# Side-chain swaps in a nanobody against a YCII-related protein

The target was a YCII-related domain-containing protein from a Myxococcaceae bacterium.

Target sequence, possibly one domain of the protein: MPTPLEPRYFLCKLLPPRASFASDMTPTERAAMESHVQYWTAKMVEGVALLFGPVLDPAGAWGVGVVRVEDEAALRRLQDEDPAIRAGIGLRYETLPMARVVSPIVEA

Starting nanobody, numbered sequentially along the chain: EVQLVESGGGLVQAGGSLGLSCSASGLTSPGSVLGWYRQAPGKQREFVARITVGRSADYADTVKGRFTISRDNAKNTVYLQMNSLKPEDTAVYYCSSLQISMVIYWGQGTLVTVSS

All structures and binding effects described here were computed, and none was measured.

## 1. Positions 98, 101 and 105

The first round made three CDR3 swaps: L to I at position 98, S to N at position 101 and Y to F at position 105. Predicted binding was reduced. Neither design could be placed reliably on the target, so contacts offered no explanation. The starting sequence remained the reference, the best design so far.

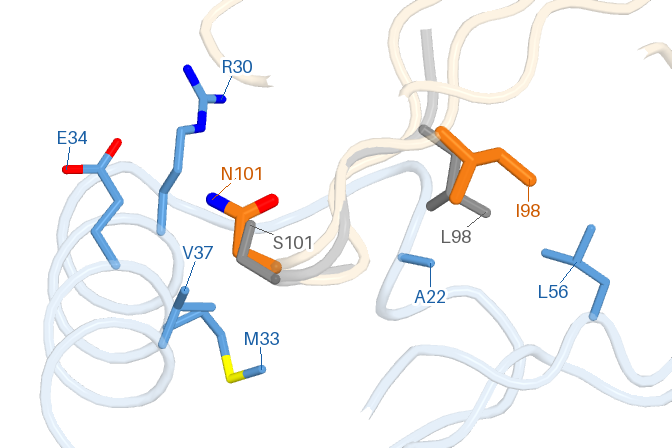
S to N at position 101 and L to I at position 98 with target A22, R30, M33, E34, V37 and L56, showing old side chains in gray, new ones in orange and target residues in blue. Each close-up shows one of several predicted models, with close polar atoms joined by dashes; the text counts only contacts that most of the models share.

## 2. Position 103

A single CDR3 swap, V to A at position 103, greatly improved predicted binding. The nanobody now took up a defined position, with A103 resting against the target's M25. Branched valine may have been too bulky for a spot that suited alanine's methyl group. This design became the reference.

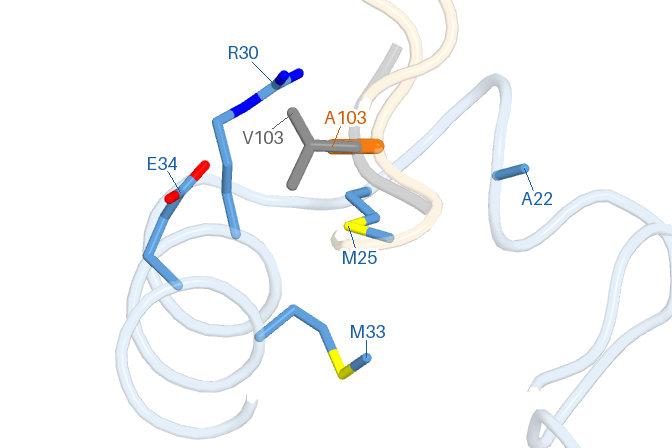
V to A at position 103, with target A22, M25, R30, M33 and E34.

## 3. Position 101

With S to L at position 101, the modelled interface deteriorated sharply. The binder's S101 had lain against M33 on a target helix, whereas the leucine variant had no dependable placement. A hydrophobic residue might seem a natural partner for methionine, but there was probably too little room. Serine stayed.

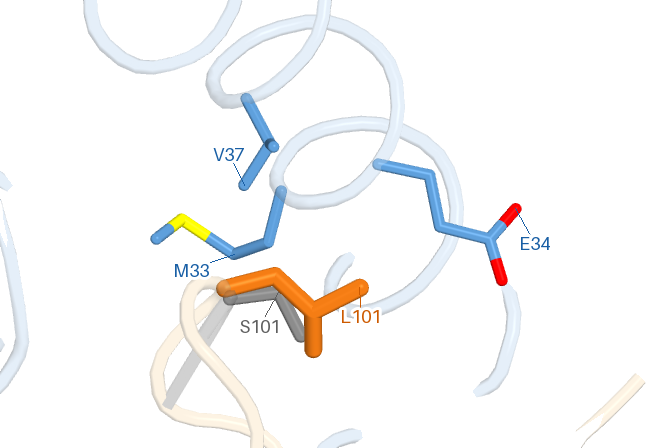
S to L at position 101, with target M33, E34 and V37.

## 4. Positions 101, 102 and 104

This round combined S to V at position 101, M to I at position 102 and I to Y at position 104. Predicted binding was greatly reduced, and the binding mode became uncertain.

In the reference, M102 had nestled among the target's F21, P54, A61 and W62. The binder's I104 had touched target A22 and S23, hydrogen bonding main chain to main chain with A22 and also through the backbone to R30. Added branching or bulk could have disturbed this close fit, but no single swap could be blamed. None was kept.

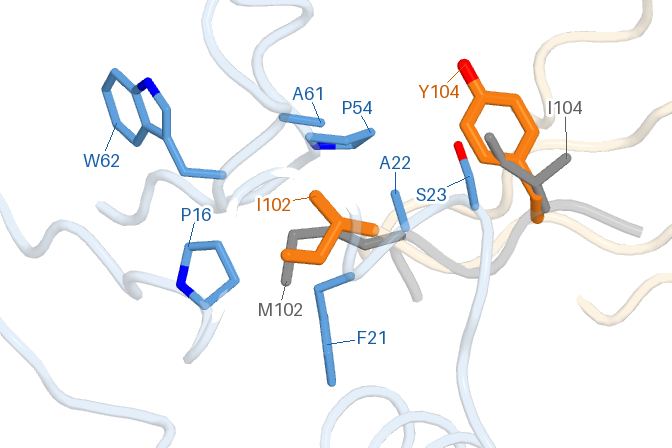
M to I at position 102 and I to Y at position 104, with target residues including F21, A22, S23, P54, A61 and W62.

## 5. Position 50

Predicted binding was essentially unchanged by R to I at position 50, in CDR2. Arginine had leaned on L56 in a target loop, while the shorter isoleucine only grazed it. Neither that contact nor the positive charge appeared critical. The reference retained R50.

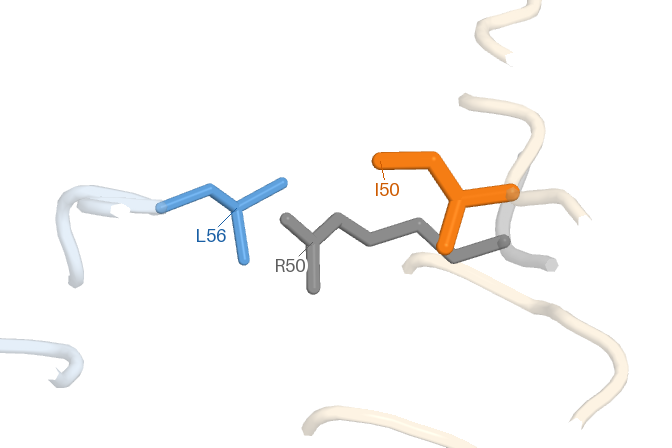
R to I at position 50, with target L56.

## 6. Positions 98 and 104

Two swaps, L to M at position 98 and I to M at position 104, were together expected to help. The binder's L98 had touched the target's L56, and M98 reached P54 as well. M104 preserved the packing and backbone bonds of isoleucine, while neighbouring Y105 gained a hydrogen bond to the target's R30. Flexible, unbranched methionine may have followed the surface more closely, although the gain could not be divided between the swaps. Both entered the reference.

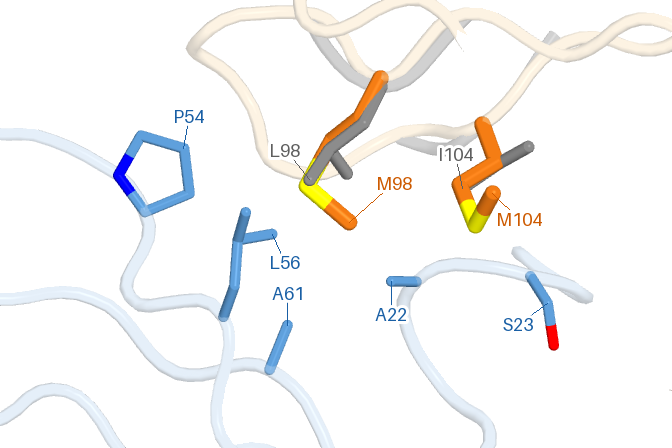
I to M at position 104 and L to M at position 98, with target A22, S23, P54, L56 and A61.

## 7. Positions 33, 102 and 105

The swaps were V to I at position 33 in CDR1, M to K at position 102 and Y to Q at position 105. The modelled interface deteriorated severely, leaving no trustworthy arrangement of the complex. Previously, the binder's V33 had met target L56, M102 had met P54, A61 and W62, and Y105 had engaged R30. Putting a charged lysine into the nonpolar surroundings of M102 was a plausible but untested cause. The reference stood.

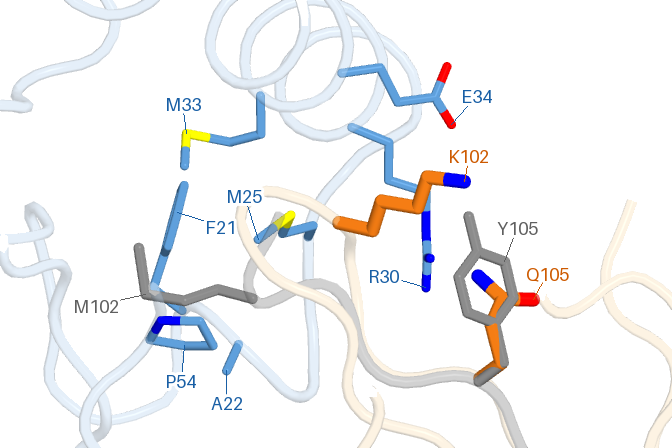
M to K at position 102 and Y to Q at position 105, with the variant laid onto the earlier design's pose beside target residues including F21, R30, E34 and P54.

## 8. Positions 30, 98 and 104

Combining P to S at position 30, M to L at position 98 and M to E at position 104 was expected to hurt. The binder's position 30, in CDR1, made no lasting contact in either form. L98 lost methionine's hold on target P54 and only brushed A22 and L56, although binder I100 gained contact with P54. E104 still met target A22 and S23 but lacked the backbone bond to R30. Either loss could have contributed, and the swaps were dropped.

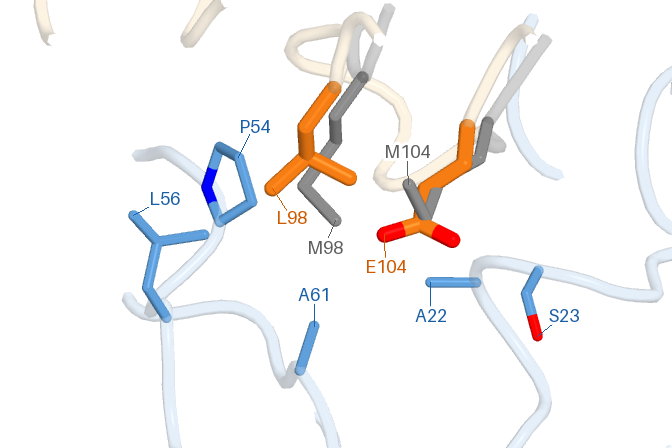
M to E at position 104 and M to L at position 98, with target A22, S23, P54, L56 and A61.

## 9. Positions 101 and 104

Pairing S to L at position 101 with M to Y at position 104 greatly reduced predicted binding. The reference's contacts at these positions, with target M33, A22, S23 and R30, gave way to an unresolved placement. Leucine alone had done comparable damage in round 3, so little could be learned about tyrosine. Neither swap was retained.

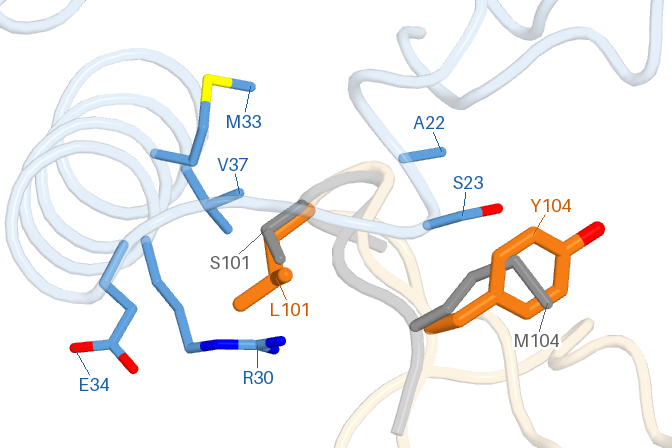
M to Y at position 104 and S to L at position 101, with target A22, S23, R30, M33, E34 and V37.

## 10. Positions 55, 99 and 105

The modelled interface improved with R to G at position 55, Q to R at position 99 and Y to E at position 105. The binder's position 55, in CDR2, had no persistent contact before or after. Q99 had merely skimmed the target's P54, whereas R99 formed a salt bridge with E34, despite lying near the similarly charged R30. E105 replaced tyrosine's hydrogen bond and packing with a salt bridge to that same target arginine. Binder S101 also gained contact and a hydrogen bond with E34.

Target R30 and E34 sat about one helical turn apart, and matching their opposite charges probably explained the gain, though no swap was isolated. All three were carried into the reference.

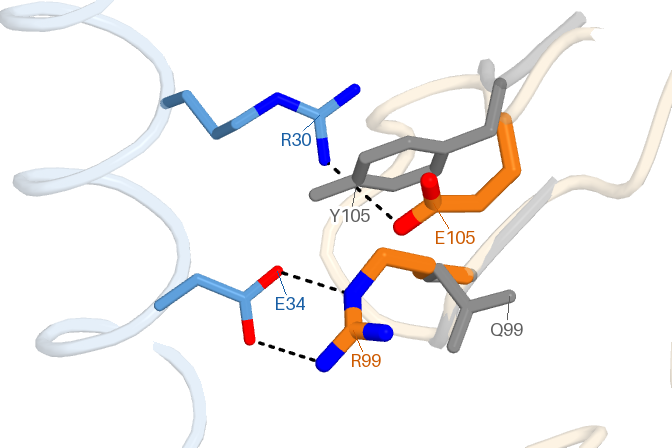
Q to R at position 99 and Y to E at position 105, with target R30 and E34.

## 11. Position 101

The conservative swap S to T at position 101 was expected to hurt. Threonine still touched target M33 and E34 and also reached V37, but the hydrogen bond to E34 disappeared, as did contact between binder A103 and target R30. Even one extra methyl group seemed to crowd the site, consistent with the earlier leucine result. The reference kept serine.

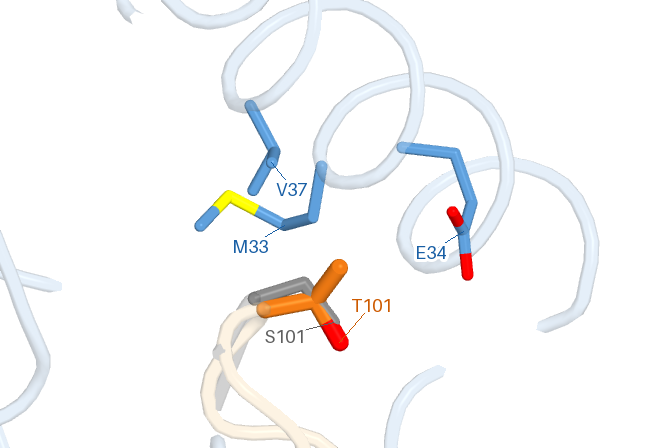
S to T at position 101, with target M33, E34 and V37.

## 12. Positions 32, 57 and 100

This round introduced S to A at position 32, A to I at position 57 and I to K at position 100. Predicted binding was about unchanged. The first two sites, in CDR1 and CDR2, made no regular contact with the target. I100 had lain against target V37 and F52, and K100 kept only V37, while binder M102 gained contact with A22. Lysine's hydrocarbon stem may have partly stood in for isoleucine. The swaps were not adopted.

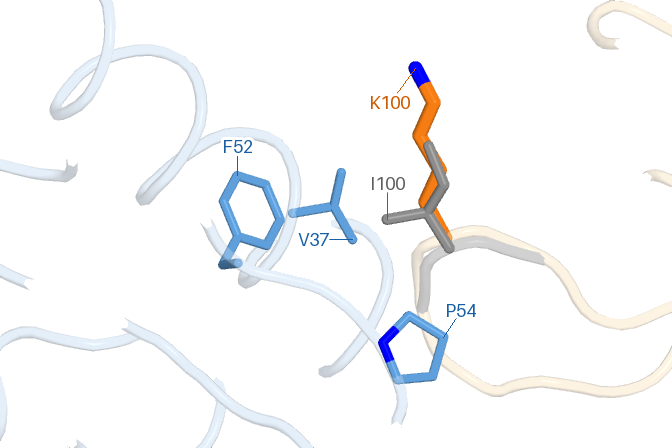
I to K at position 100, with target V37, F52 and P54.

## 13. Positions 50 and 99

After R to S at position 50 and R to Y at position 99, predicted binding was greatly reduced. The nanobody sat differently on the target. Binder residue 50 left target L56 and only skirted R30, while Y99 settled against P54 and L56 in place of arginine's salt bridge with E34. Losing that charge pair may have helped shift the nanobody, but serine's part was unknown. Both arginines stayed in the reference.

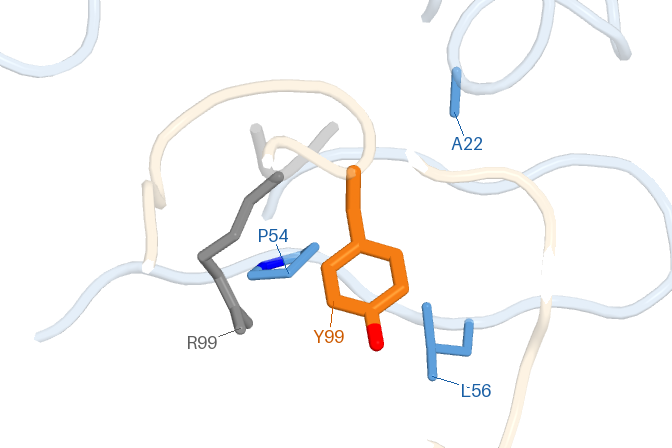
R to Y at position 99, with the old binder laid onto the new pose beside target A22, P54 and L56.

## 14. Positions 99, 104 and 105

The swaps R to Q at position 99, M to E at position 104 and E to Y at position 105 made the modelled interface deteriorate. Both salt bridges vanished: Q99 hardly reached the target's P54, and Y105 returned to packing and hydrogen bonding with R30. Binder S101 lost its grip on target E34, and A103 its contact with R30. E104 preserved the backbone bonds. The result supported the value of the charge pairs, although the swap at 104 clouded the comparison. The reference was left as it was.

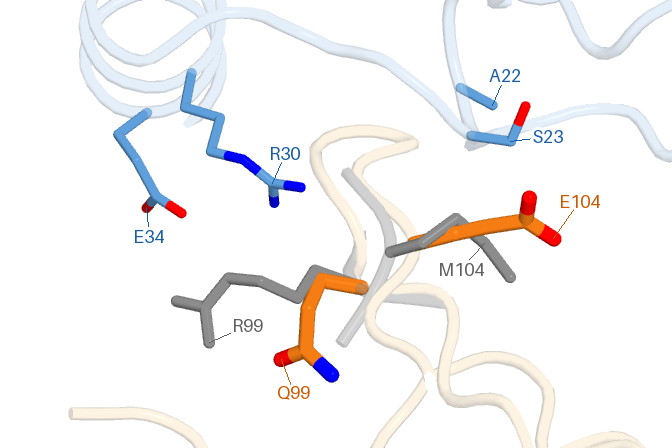
M to E at position 104 and R to Q at position 99, with target A22, S23, R30 and E34.

## 15. Positions 28, 104 and 105

Together, T to I at position 28, M to E at position 104 and E to Y at position 105 were expected to hurt considerably. The binder's position 28, in CDR1, had no stable contact either way, and E104 again kept the backbone bonds. Y105 gave up the salt bridge and only brushed target R30 and E34. Binder R99 was no longer close to R30, and framework W106 lost contact with target S23. These changes did not clearly explain why the penalty exceeded that of round 14. No swap was kept.

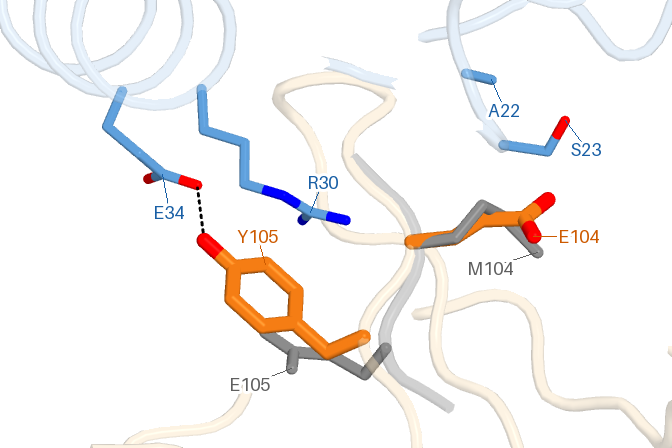
M to E at position 104 and E to Y at position 105, with target A22, S23, R30 and E34.

## 16. Position 32

On its own, S to A at position 32 left predicted binding effectively unchanged. Neither side chain consistently touched the target, so removing this CDR1 hydroxyl probably cost the interface nothing. The reference retained serine.

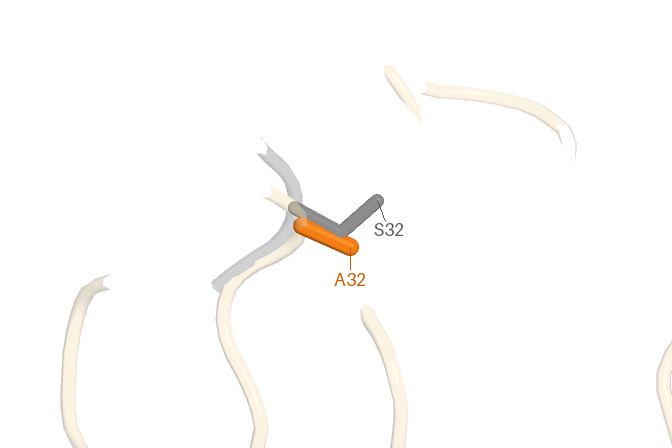
S to A at position 32, with no target residue close enough to be drawn.

## The resulting design

The best design was the reference established in round 10, which differed from the start at G55, M98, R99, A103, M104 and E105. Its predicted binding was greatly improved over the start, and its modelled interface was of moderate confidence.

Final sequence: EVQLVESGGGLVQAGGSLGLSCSASGLTSPGSVLGWYRQAPGKQREFVARITVGGSADYADTVKGRFTISRDNAKNTVYLQMNSLKPEDTAVYYCSSMRISMAMEWGQGTLVTVSS

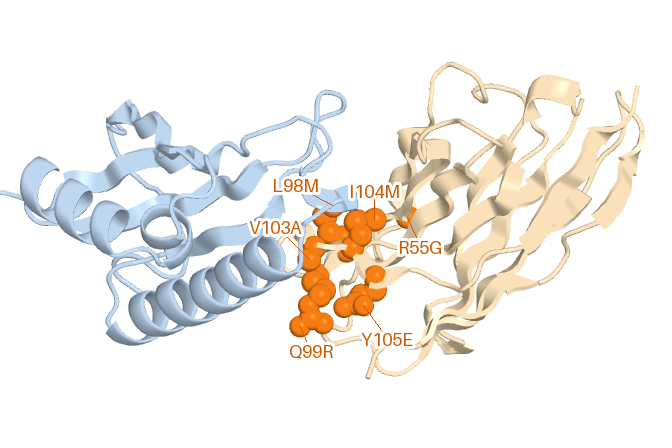
The whole final complex, with the target in pale blue, the binder in pale orange and side chains that differ from the start as orange spheres.

## What the predictions favored

CDR3 carried most of the interface, and the clearest preferences were for small side chains: alanine at 103, against target M25 and R30, and serine at 101, against M33 and hydrogen bonded to E34. Valine at 103 and leucine or threonine at 101 were best avoided.

Evidence from combined swaps favored complementary charges, with binder R99 facing target E34 and binder E105 facing R30. It also favored flexible, nonpolar methionines: at 98 against target P54 and L56, at 102 among F21, P54, A61 and W62, and at 104 beside S23, where the backbone bonded to A22 and R30. Isoleucine or lysine at 102 and tyrosine or glutamate at 104 appeared only in poorer designs, though never alone.

Binder V33 and R50 against target L56, I100 against V37 and F52, and W106 against S23 completed the interface. Position 50 tolerated isoleucine, and position 100 apparently tolerated lysine. Overall, the predictions favored a CDR3 that stayed small where space seemed tight, covered the target's nonpolar patch and matched both charges on its helix.